The target is Gem-associated protein 6, possibly one domain of it: MNEWMKKGPLEWQDYTYKAVSVTASDKEYKGWVLTTDPVSANIVLVNFLEDGSMSVTGIMGHAVQTVEIVNEGDHSVREKLMHLFMSGDCKAYSPEDLEKRKNSLKKWLEKNHIPITEQRDSRKTLCVAGVLTIDPPYGPENCNSSNEIILSRVQDLIQGHLEASQ
The binder is a nanobody, numbered sequentially from its first residue, and this starting sequence is the first reference: QVQLQESGGGLEQPGGSLRLSCATSGVISIPNRMGWYRQAPGKQRELVATFTRDGITNYADFVEGRFTISRDNAKNTVYLQMNGLRPEDTAVYYCHASYDTDGGGVYELYWGQGTQVTVSS

The two are predicted to dock like this:
Amino acid sequence: MNEWMKKGPLEWQDYTYKAVSVTASDKEYKGWVLTTDPVSANIVLVNFLEDGSMSVTGIMGHAVQTVEIVNEGDHSVREKLMHLFMSGDCKAYSPEDLEKRKNSLKKWLEKNHIPITEQRDSRKTLCVAGVLTIDPPYGPENCNSSNEIILSRVQDLIQGHLEASQ
Amino acid sequence: QVQLQESGGGLEQPGGSLRLSCATSGVISIPNRMGWYRQAPGKQRELVATFTRDGITNYADFVEGRFTISRDNAKNTVYLQMNGLRPEDTAVYYCHASYDTDGGGVYELYWGQGTQVTVSS
Repeated sequence: MNEWMKKGPLEWQDYTYKAVSVTASDKEYKGWVLTTDPVSANIVLVNFLEDGSMSVTGIMGHAVQTVEIVNEGDHSVREKLMHLFMSGDCKAYSPEDLEKRKNSLKKWLEKNHIPITEQRDSRKTLCVAGVLTIDPPYGPENCNSSNEIILSRVQDLIQGHLEASQ
Repeated sequence: QVQLQESGGGLEQPGGSLRLSCATSGVISIPNRMGWYRQAPGKQRELVATFTRDGITNYADFVEGRFTISRDNAKNTVYLQMNGLRPEDTAVYYCHASYDTDGGGVYELYWGQGTQVTVSS
């Protein structure tokens, strides 16, 4: 377990909305921390370019070598980042919205050759052959499995779907 | 560094057509996904269409068969053919590309600066 992963969720949160330099796989990645995943220690970085373009870099926690804060940020940057982060996560979902999210994810996973069933007697949980479940509101954080390889693959697919839906 | 250059936006009448282009430079590899999003004033950015490396297309429900995404591999360019334009299609259209790095645990997403599409009401 690397030094970054040893820090824990409270320390990872201290990096949120700050500009960092991350060394991972012998390469340097710079950007503003949008979020960290409290289970995997994954880091999501954002860069805003002067021509109006934007990049997002996802770095798996196990790949991190070093993380250094290079700018504490200001109110303007924090507002931009909070807007990006909060756009779907804090919103109460209506039953119609949840149904749309479920069906959209189901189609996406089927397009990626992931067999999906829906449980009838629960909160409409999606299931991959008894190995993994995806609960409402059907984000990466709502996946549950004891198989970490399947869990990681499905979470990556959901992340790609959410980015395509943005 | 990867750069996305959108073009082809403009002003059009309802029922008209536009063709958006997105050229990729700075990287010669094929993206895992490429596509188009749009953002109207005061609204969240929303998916319009995507195209995967494997040739799988995905369209938002509001497209209703009016738009077609295509790719010119020789030029690393993705197009969005927009037919039957409506006033509600008015938005800034953004090109998006995603690249999965090797199994080393990093992925990268890129957004262009956007091109304005305006459909008169």
Every structure and every effect described here comes from computation on modelled interfaces; none has been measured in an experiment.

What happens when two neighbouring CDR3 positions change together, Tyr107Trp and Leu109Lys?

Prediction: the modelled interaction gets stronger, and both edits carry forward into the reference. Tyr107 offers the target a backbone-to-backbone hydrogen bond with Gly58. Trp107 keeps that bond and also lies against the target's Val44, Val56, Thr57 and Gly58, a strand surface where a large aromatic side chain has much to cover. Leu109 rests on the target's Val56; Lys109 gives up that packing, keeps the backbone pairing with Val56 and forms a salt bridge with the target's Asp89. Both changes look favorable on paper, but this variant cannot divide the gain between them.

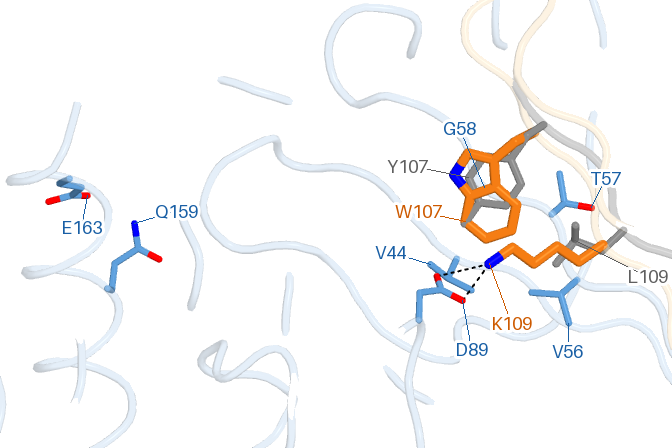
Tyr107Trp and Leu109Lys, with the old side chains in gray, the new ones in orange and target residues including Val44, Val56, Thr57, Gly58 and Asp89 in blue. The close-ups each come from a single predicted structure, whose polar contacts are dashed; the description keeps to bonds found in a majority of the models.

Does the reference accept Arg33Asp in CDR1 along with Lys109Leu, which puts the original leucine back in CDR3?

Prediction: this variant ranks lower, so Arg33 and Lys109 stay. Leu109 regains its packing on the target's Val56 and holds the backbone pairing there, but the salt bridge between Lys109 and the target's Asp89 is gone. Residue 33 has no lasting contact with the target as either arginine or aspartate. Trp107 also shifts, leaving Val44, Val56 and Thr57 for Asn42 and Ile59. Losing a pair of opposite charges may contribute to the decline, though the share owed to Arg33Asp is unknown.

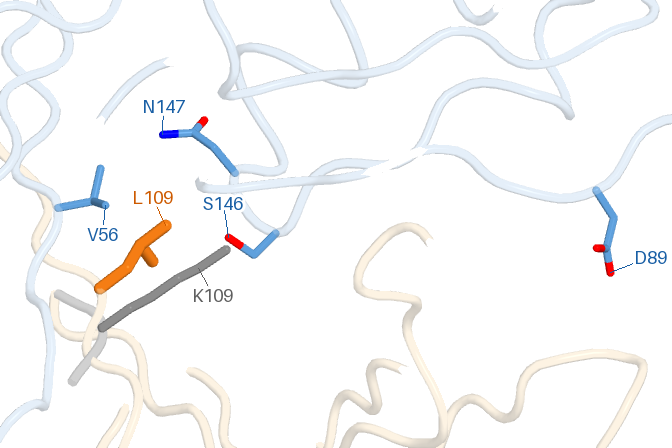
Lys109Leu, shown with the target's Val56, Asp89, Ser146 and Asn147.

Can Gly105 in CDR3 take a charged side chain, Gly105Glu, while Tyr110 loses its hydroxyl through Tyr110Phe?

Prediction: predicted binding is essentially unchanged, and the reference stays as it is. Gly105 pairs backbone to backbone with the target's Met60. Glu105 keeps that pairing, adds a hydrogen bond to the target's Ser25 and touches Ala63. In exchange, the backbone hydrogen bond from the binder's Gly104 to Ser25 disappears, and Trp107 leaves Val44. Phe110 lies on the target's Ser55 just as Tyr110 does, which suggests that the ring matters more there than the hydroxyl. Gains and losses appear to balance, but the two edits are not separated.

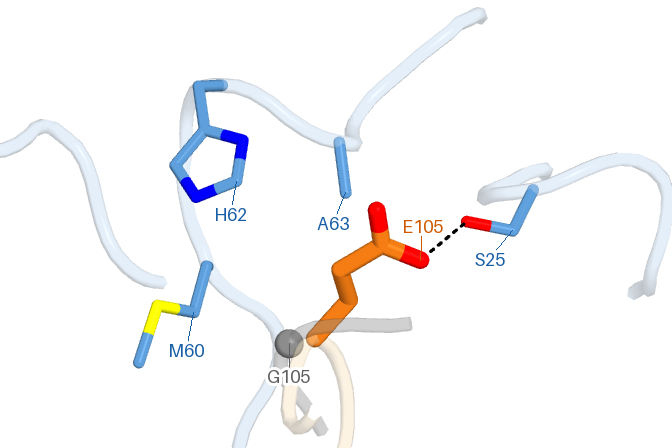
Gly105Glu, with the old binder laid onto the new pose, beside the target's Ser25, Met60, His62 and Ala63.

What does a single small change in CDR3, Val106Thr, do?

Prediction: this variant ranks far lower, and Val106 remains. In the reference, Val106 sits against the target's Tyr29 and Ile59. With threonine, the model does not settle on a placement it can trust, so there are no new contacts to interpret. The two side chains are similar in size, but threonine is more polar, and a hydrophobic spot facing Tyr29 and Ile59 may tolerate that poorly.

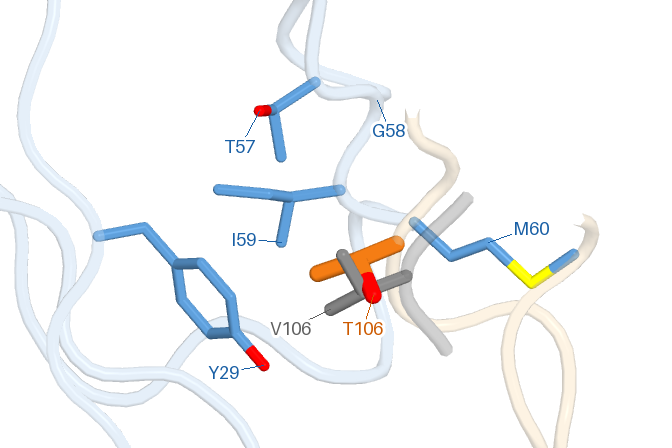
Val106Thr, with the variant laid onto the earlier design's pose, near the target's Tyr29, Thr57, Gly58, Ile59 and Met60.

How does CDR3 cope with two larger hydrophobic side chains at once, Thr101Leu and Gly104Phe?

Prediction: the modelled interaction gets much weaker, and neither edit is kept. Thr101 makes only slight contact with the target's Met60, while Gly104 gives a backbone hydrogen bond to Ser25. The variant has no reliable modelled pose, so what becomes of those contacts cannot be said. Two bulky hydrophobic side chains may simply suit this stretch badly, but the contacts neither confirm that nor show which edit does the harm.

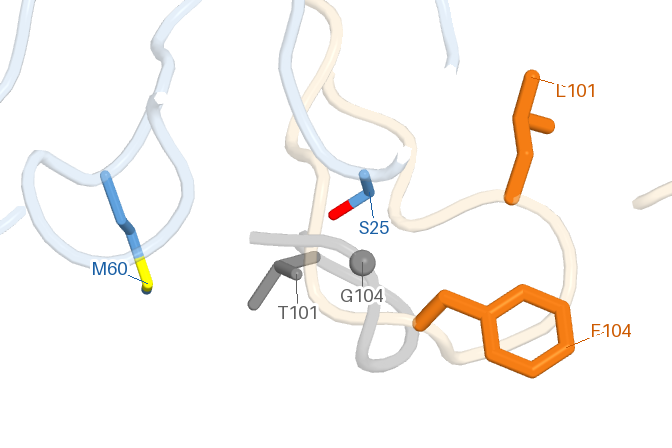
Gly104Phe and Thr101Leu, with the variant laid onto the earlier design's pose, near the target's Ser25 and Met60.

Suppose Gly105 becomes aromatic and Tyr110 becomes positively charged, through Gly105Phe and Tyr110Arg. Is that an improvement?

Prediction: no, predicted binding is weaker, and the reference keeps Gly105 and Tyr110. Phe105 preserves the backbone pairing with the target's Met60 and gains packing on His62 and Ala63. Arg110 still lies on Ser55, where Tyr110 was. What visibly goes missing is the backbone hydrogen bond from the binder's Gly104 to Ser25. That loss may count for more than the added packing, but the same bond is also lost in the Gly105Glu variant, which holds level, so it cannot be the whole explanation.

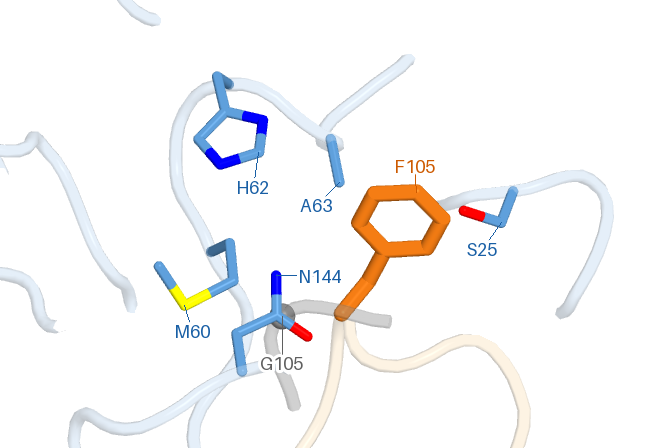
Gly105Phe, with the old binder laid onto the new pose, beside the target's Ser25, Met60, His62, Ala63 and Asn144.

What if Gly105 becomes a lysine, Gly105Lys, while CDR2 gains a negative charge through Thr50Asp?

Prediction: the variant ranks about level with the reference, which therefore does not change. Lys105 keeps the backbone pairing with the target's Met60 and adds contact with Ala63. Position 50 has no lasting contact with the target before or after its edit. The backbone hydrogen bond from Gly104 to the target's Ser25 is lost, but the binder's Asp102 now makes a hydrogen bond to the same serine. One polar contact standing in for another would fit a result with no net change.

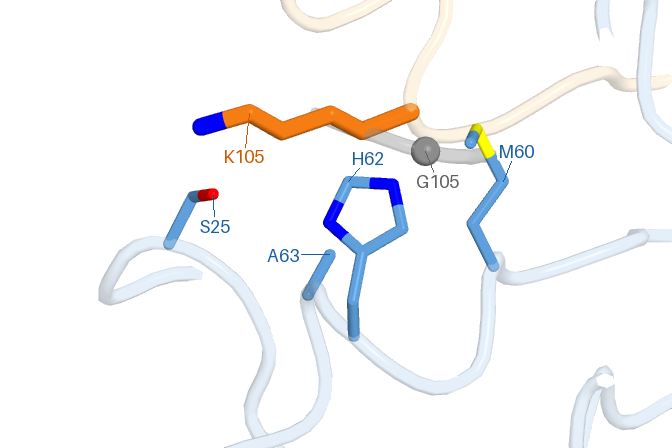
Gly105Lys, with the old binder laid onto the new pose, beside the target's Ser25, Met60, His62 and Ala63.

Would a smaller aromatic ring do at position 107, if Trp107Phe comes together with Gly105Leu?

Prediction: this variant ranks lower, and Trp107 and Gly105 stay. Trp107 covers the target's Val44, Val56, Thr57 and Gly58. Phe107 keeps the backbone pairing with Gly58 but packs only on Gly58 and Met60. Leu105 gains contact with Ala63 and retains its pairing with Met60, while the backbone hydrogen bond from Gly104 to Ser25 drops out. The smaller ring's reduced coverage of the strand is a likely contributor, although Gly105Leu may share the blame.

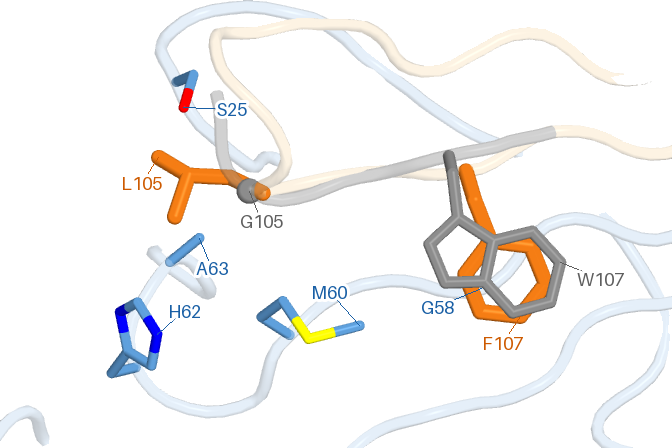
Trp107Phe and Gly105Leu, with the old binder laid onto the new pose, near the target's Ser25, Gly58, Met60, His62 and Ala63.

Can removing a single methyl group from CDR3, Thr101Ser, make any difference?

Prediction: it can, and the modelled interaction gets stronger. Ser101 joins Trp107 and Lys109 in the reference. The edited position explains little by itself, since threonine and serine both only graze the target's Met60. The visible change is elsewhere: the pose shifts, and the binder's framework residue Arg45 now packs on the target's Asp89 and forms a salt bridge with it. That pairing of opposite charges may account for some of the gain.

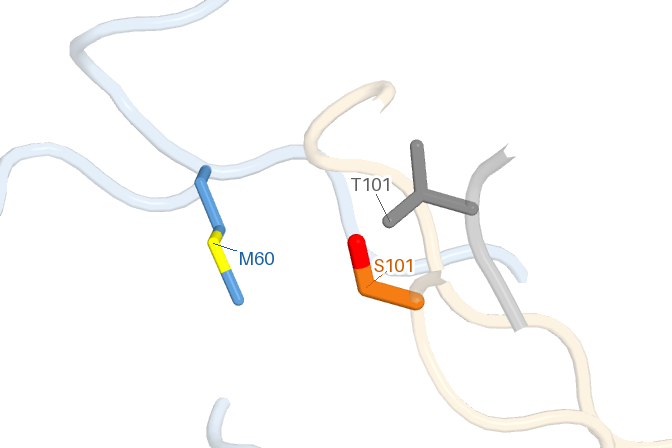
Thr101Ser, shown with the target's Met60.

How does the new reference respond to two branched aliphatic side chains in CDR3, Gly105Ile and Trp107Leu?

Prediction: predicted binding is much weaker, and both edits are dropped. Trp107 packs on the target's Val56, Thr57 and Gly58; Leu107 keeps only the backbone pairing with Gly58. Ile105 adds contact with Ala63, and the binder's Asp102 gains a salt bridge with the target's Lys27. Against this, Arg45 loses Asp89, and Gly104 loses its backbone hydrogen bond to Ser25. The missing aromatic surface at 107 is a plausible cause, but with two edits present it is not yet isolated.

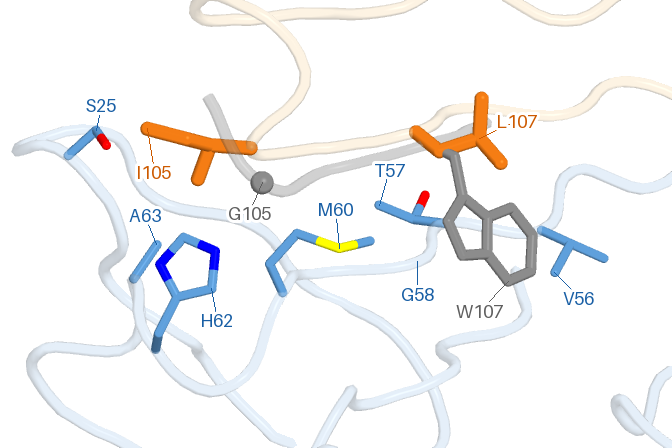
Trp107Leu and Gly105Ile, near the target's Ser25, Val56, Thr57, Gly58, Met60, His62 and Ala63.

Does reversing a charge in CDR3 help, when Glu108Lys is paired with Gly105Thr?

Prediction: the modelled interaction gets weaker, so Glu108 and Gly105 stay. Around position 108 the contacts actually grow: Glu108 lightly brushes the target's Tyr29, Val56 and Thr57, whereas Lys108 packs on Tyr29 and Thr57. Thr105 also adds contact with Ala63 while keeping the pairing with Met60. The losses are more distant, with Arg45 parting from the target's Asp89 and Gly104 from Ser25. The broken salt bridge may outweigh the new packing, but neither edit can be singled out.

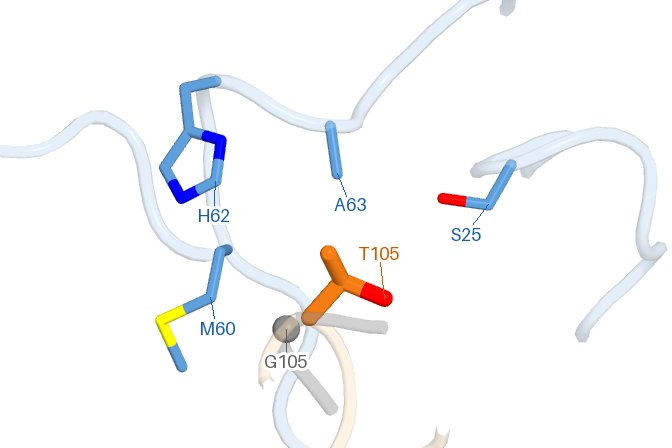
Gly105Thr, with the old binder laid onto the new pose, beside the target's Ser25, Met60, His62 and Ala63.

What does Trp107Leu do with no other edit beside it?

Prediction: on its own it sends the variant far down the ranking, and Trp107 remains. The backbone pairing with the target's Gly58 survives, but the packing on Val56, Thr57 and Gly58 goes. Glu108 gains packing on Thr57, while Arg45 loses its contact and salt bridge with Asp89. Leucine is hydrophobic too, so hydrophobicity alone seems insufficient here; the size and aromatic character of tryptophan probably matter. This single edit also shows that Trp107Leu is enough to cause a large drop without any change at 105.

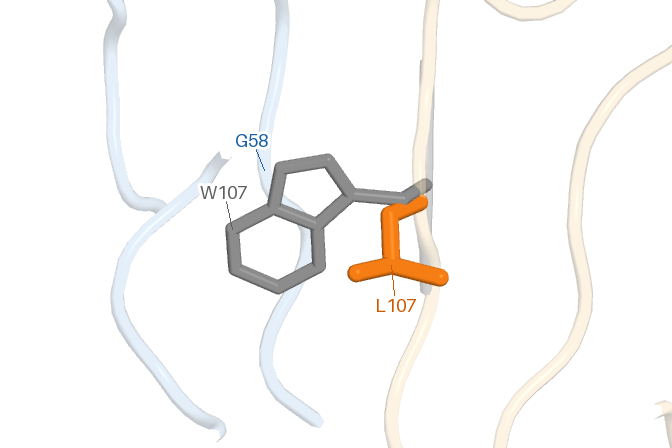
Trp107Leu, with the old binder laid onto the new pose, near the target's Gly58.

Could polar side chains replace the hydrophobic pair at the centre of CDR3, through Val106Ser and Trp107Arg?

Prediction: predicted binding is much weaker, and the pair is left intact. In the reference, Val106 rests on the target's Tyr29 and Ile59, and Trp107 on Val56, Thr57 and Gly58. The model offers no trustworthy placement for the variant, so its contacts cannot be compared. Exchanging two hydrophobic side chains for a small polar one and a charged one probably suits this surface badly, though the separate effects remain unknown.

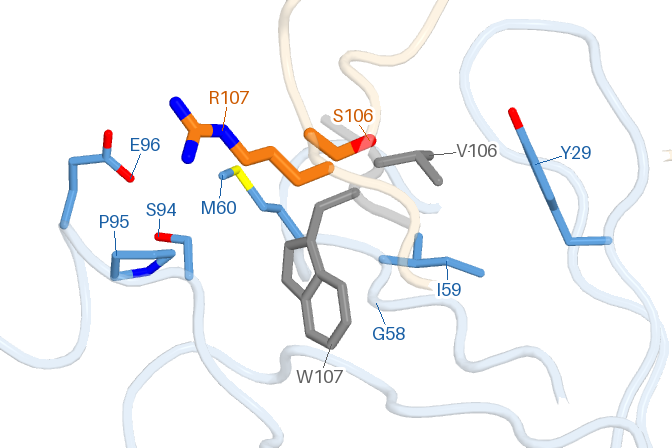
Trp107Arg and Val106Ser, with the variant laid onto the earlier design's pose, near the target's Tyr29, Gly58, Ile59, Met60, Ser94, Pro95 and Glu96.

How much depends on the ring at position 110, if Tyr110Ser cuts it away?

Prediction: a great deal, since this variant ranks far lower and Tyr110 stays. Tyr110 packs on the target's Ser55; Ser110 makes only faint contact with Met54 and Ser55. Elsewhere, Arg45 loses its packing on Asp89, and Gly104 its backbone hydrogen bond to Ser25. Serine is probably too small to fill the space that the ring covers.

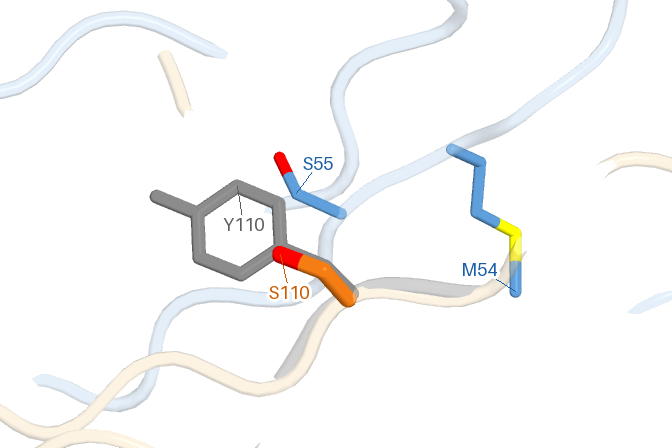
Tyr110Ser, with the old binder laid onto the new pose, beside the target's Met54 and Ser55.

What follows from a rigid residue at 105 and a flexible, non-aromatic one at 107, Gly105Pro with Trp107Met?

Prediction: the modelled interaction gets much weaker, and the reference is unchanged. Gly105 normally pairs with the target's Met60, and Trp107 both pairs with Gly58 and packs on Val56, Thr57 and Gly58. No dependable pose emerges for the variant, so the fate of these contacts is unknown. Losing the aromatic ring at 107 is one plausible reason, but Gly105Pro could be responsible as well.

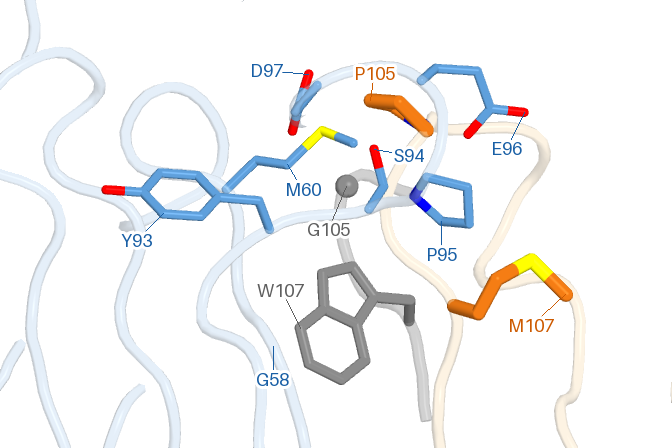
Trp107Met and Gly105Pro, with the variant laid onto the earlier design's pose, near the target's Gly58, Met60, Tyr93, Ser94, Pro95, Glu96 and Asp97.

Does proline at 105 fare any better with Trp107 in place, when Gly105Pro is joined by Ser101Asp?

Prediction: the variant still ranks lower than the reference, and neither edit is adopted. This time the pose can be read. Pro105 keeps the backbone pairing with the target's Met60 and packs on Met60 and Ala63, while Asp101 loses the slight touch that Ser101 has on Met60. Arg45 again loses Asp89, and Gly104 its backbone hydrogen bond to Ser25. Those lost polar contacts may offset the packing around 105, but the edits cannot be told apart.

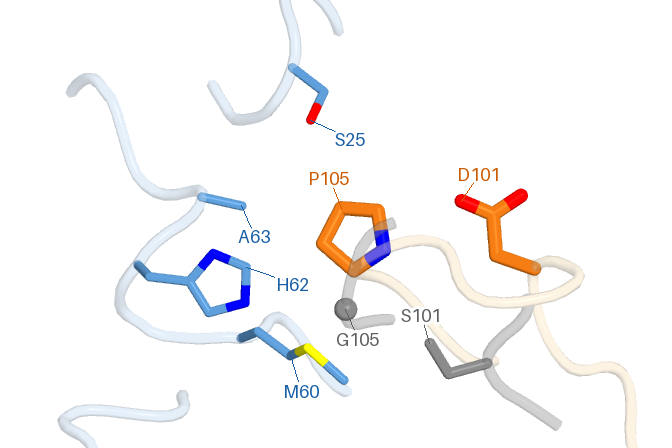
Gly105Pro and Ser101Asp, with the old binder laid onto the new pose, beside the target's Ser25, Met60, His62 and Ala63.

What if Gly104 gains a side chain through Gly104His while position 109 switches charge through Lys109Glu?

Prediction: predicted binding is stronger, and both edits enter the reference. His104 keeps the backbone hydrogen bond to the target's Ser25. Glu109 keeps the backbone pairing with Val56 and now packs on Pro95. The pose shifts, bringing the binder's Arg33 onto Pro95 and Gln44 onto Met86 and Ser87, while Arg45 loses Asp89 and Trp107 leaves Val56. Wider contact around Pro95 and Met86 may outweigh the lost salt bridge, but the two edits share the credit.

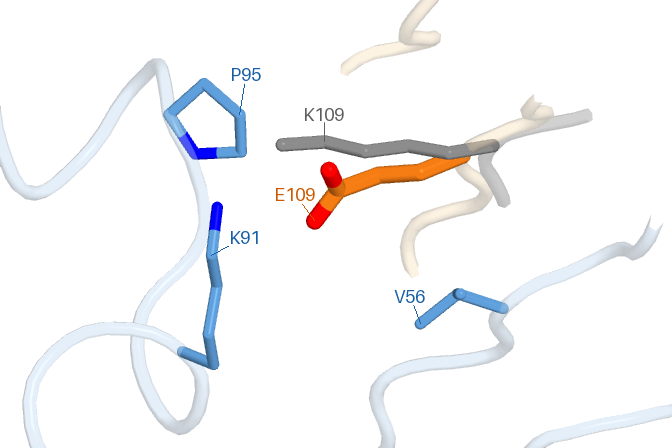
Lys109Glu, shown with the target's Val56, Lys91 and Pro95.

The overall best design carries Thr101Ser, Gly104His, Tyr107Trp and Leu109Glu relative to the start, and ranks far above it: QVQLQESGGGLEQPGGSLRLSCATSGVISIPNRMGWYRQAPGKQRELVATFTRDGITNYADFVEGRFTISRDNAKNTVYLQMNGLRPEDTAVYYCHASYDSDGHGVWEEYWGQGTQVTVSS

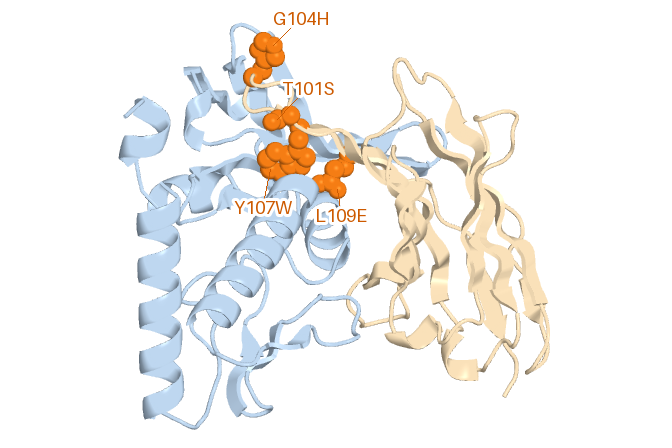
The whole final complex, with the target in pale blue, the binder in pale orange and the side chains that differ from the start as orange spheres.

Taken together, the predictions favor a CDR3 that pairs its backbone with the target's strand and the adjoining loop, from Val56 through Gly58 to Met60, and places hydrophobic side chains alongside. Position 107 favors tryptophan, which in the final model reaches Gly58, Met60, Ala92, Tyr93 and Ser94; leucine there is costly even alone. Position 106 favors valine against Tyr29 and Ile59, and even threonine is costly. Position 110 needs bulk over Ser55: serine fails alone, while phenylalanine appears in a variant that holds level.

Glycine is the safest choice at 105. No replacement tried there brings a gain, although each comes with a second edit, and glutamate and lysine appear in variants that hold level. Serine is favored over threonine at 101. Histidine at 104 and glutamate at 109 are favored as a pair, with their separate worth unknown. Position 109 is not tied to one charge, since lysine also arrives in a stronger variant.

Arg45 deserves keeping: it pairs with Asp89 in some models and contacts Leu84 and Phe85 in the last. What the predictions advise against is polar substitution at 106, loss of the large aromatic at 107 and loss of bulk at 110. One loose end is the binder's Asp100, which lies close to the target's Glu96, a pair of like charges that no variant here tests.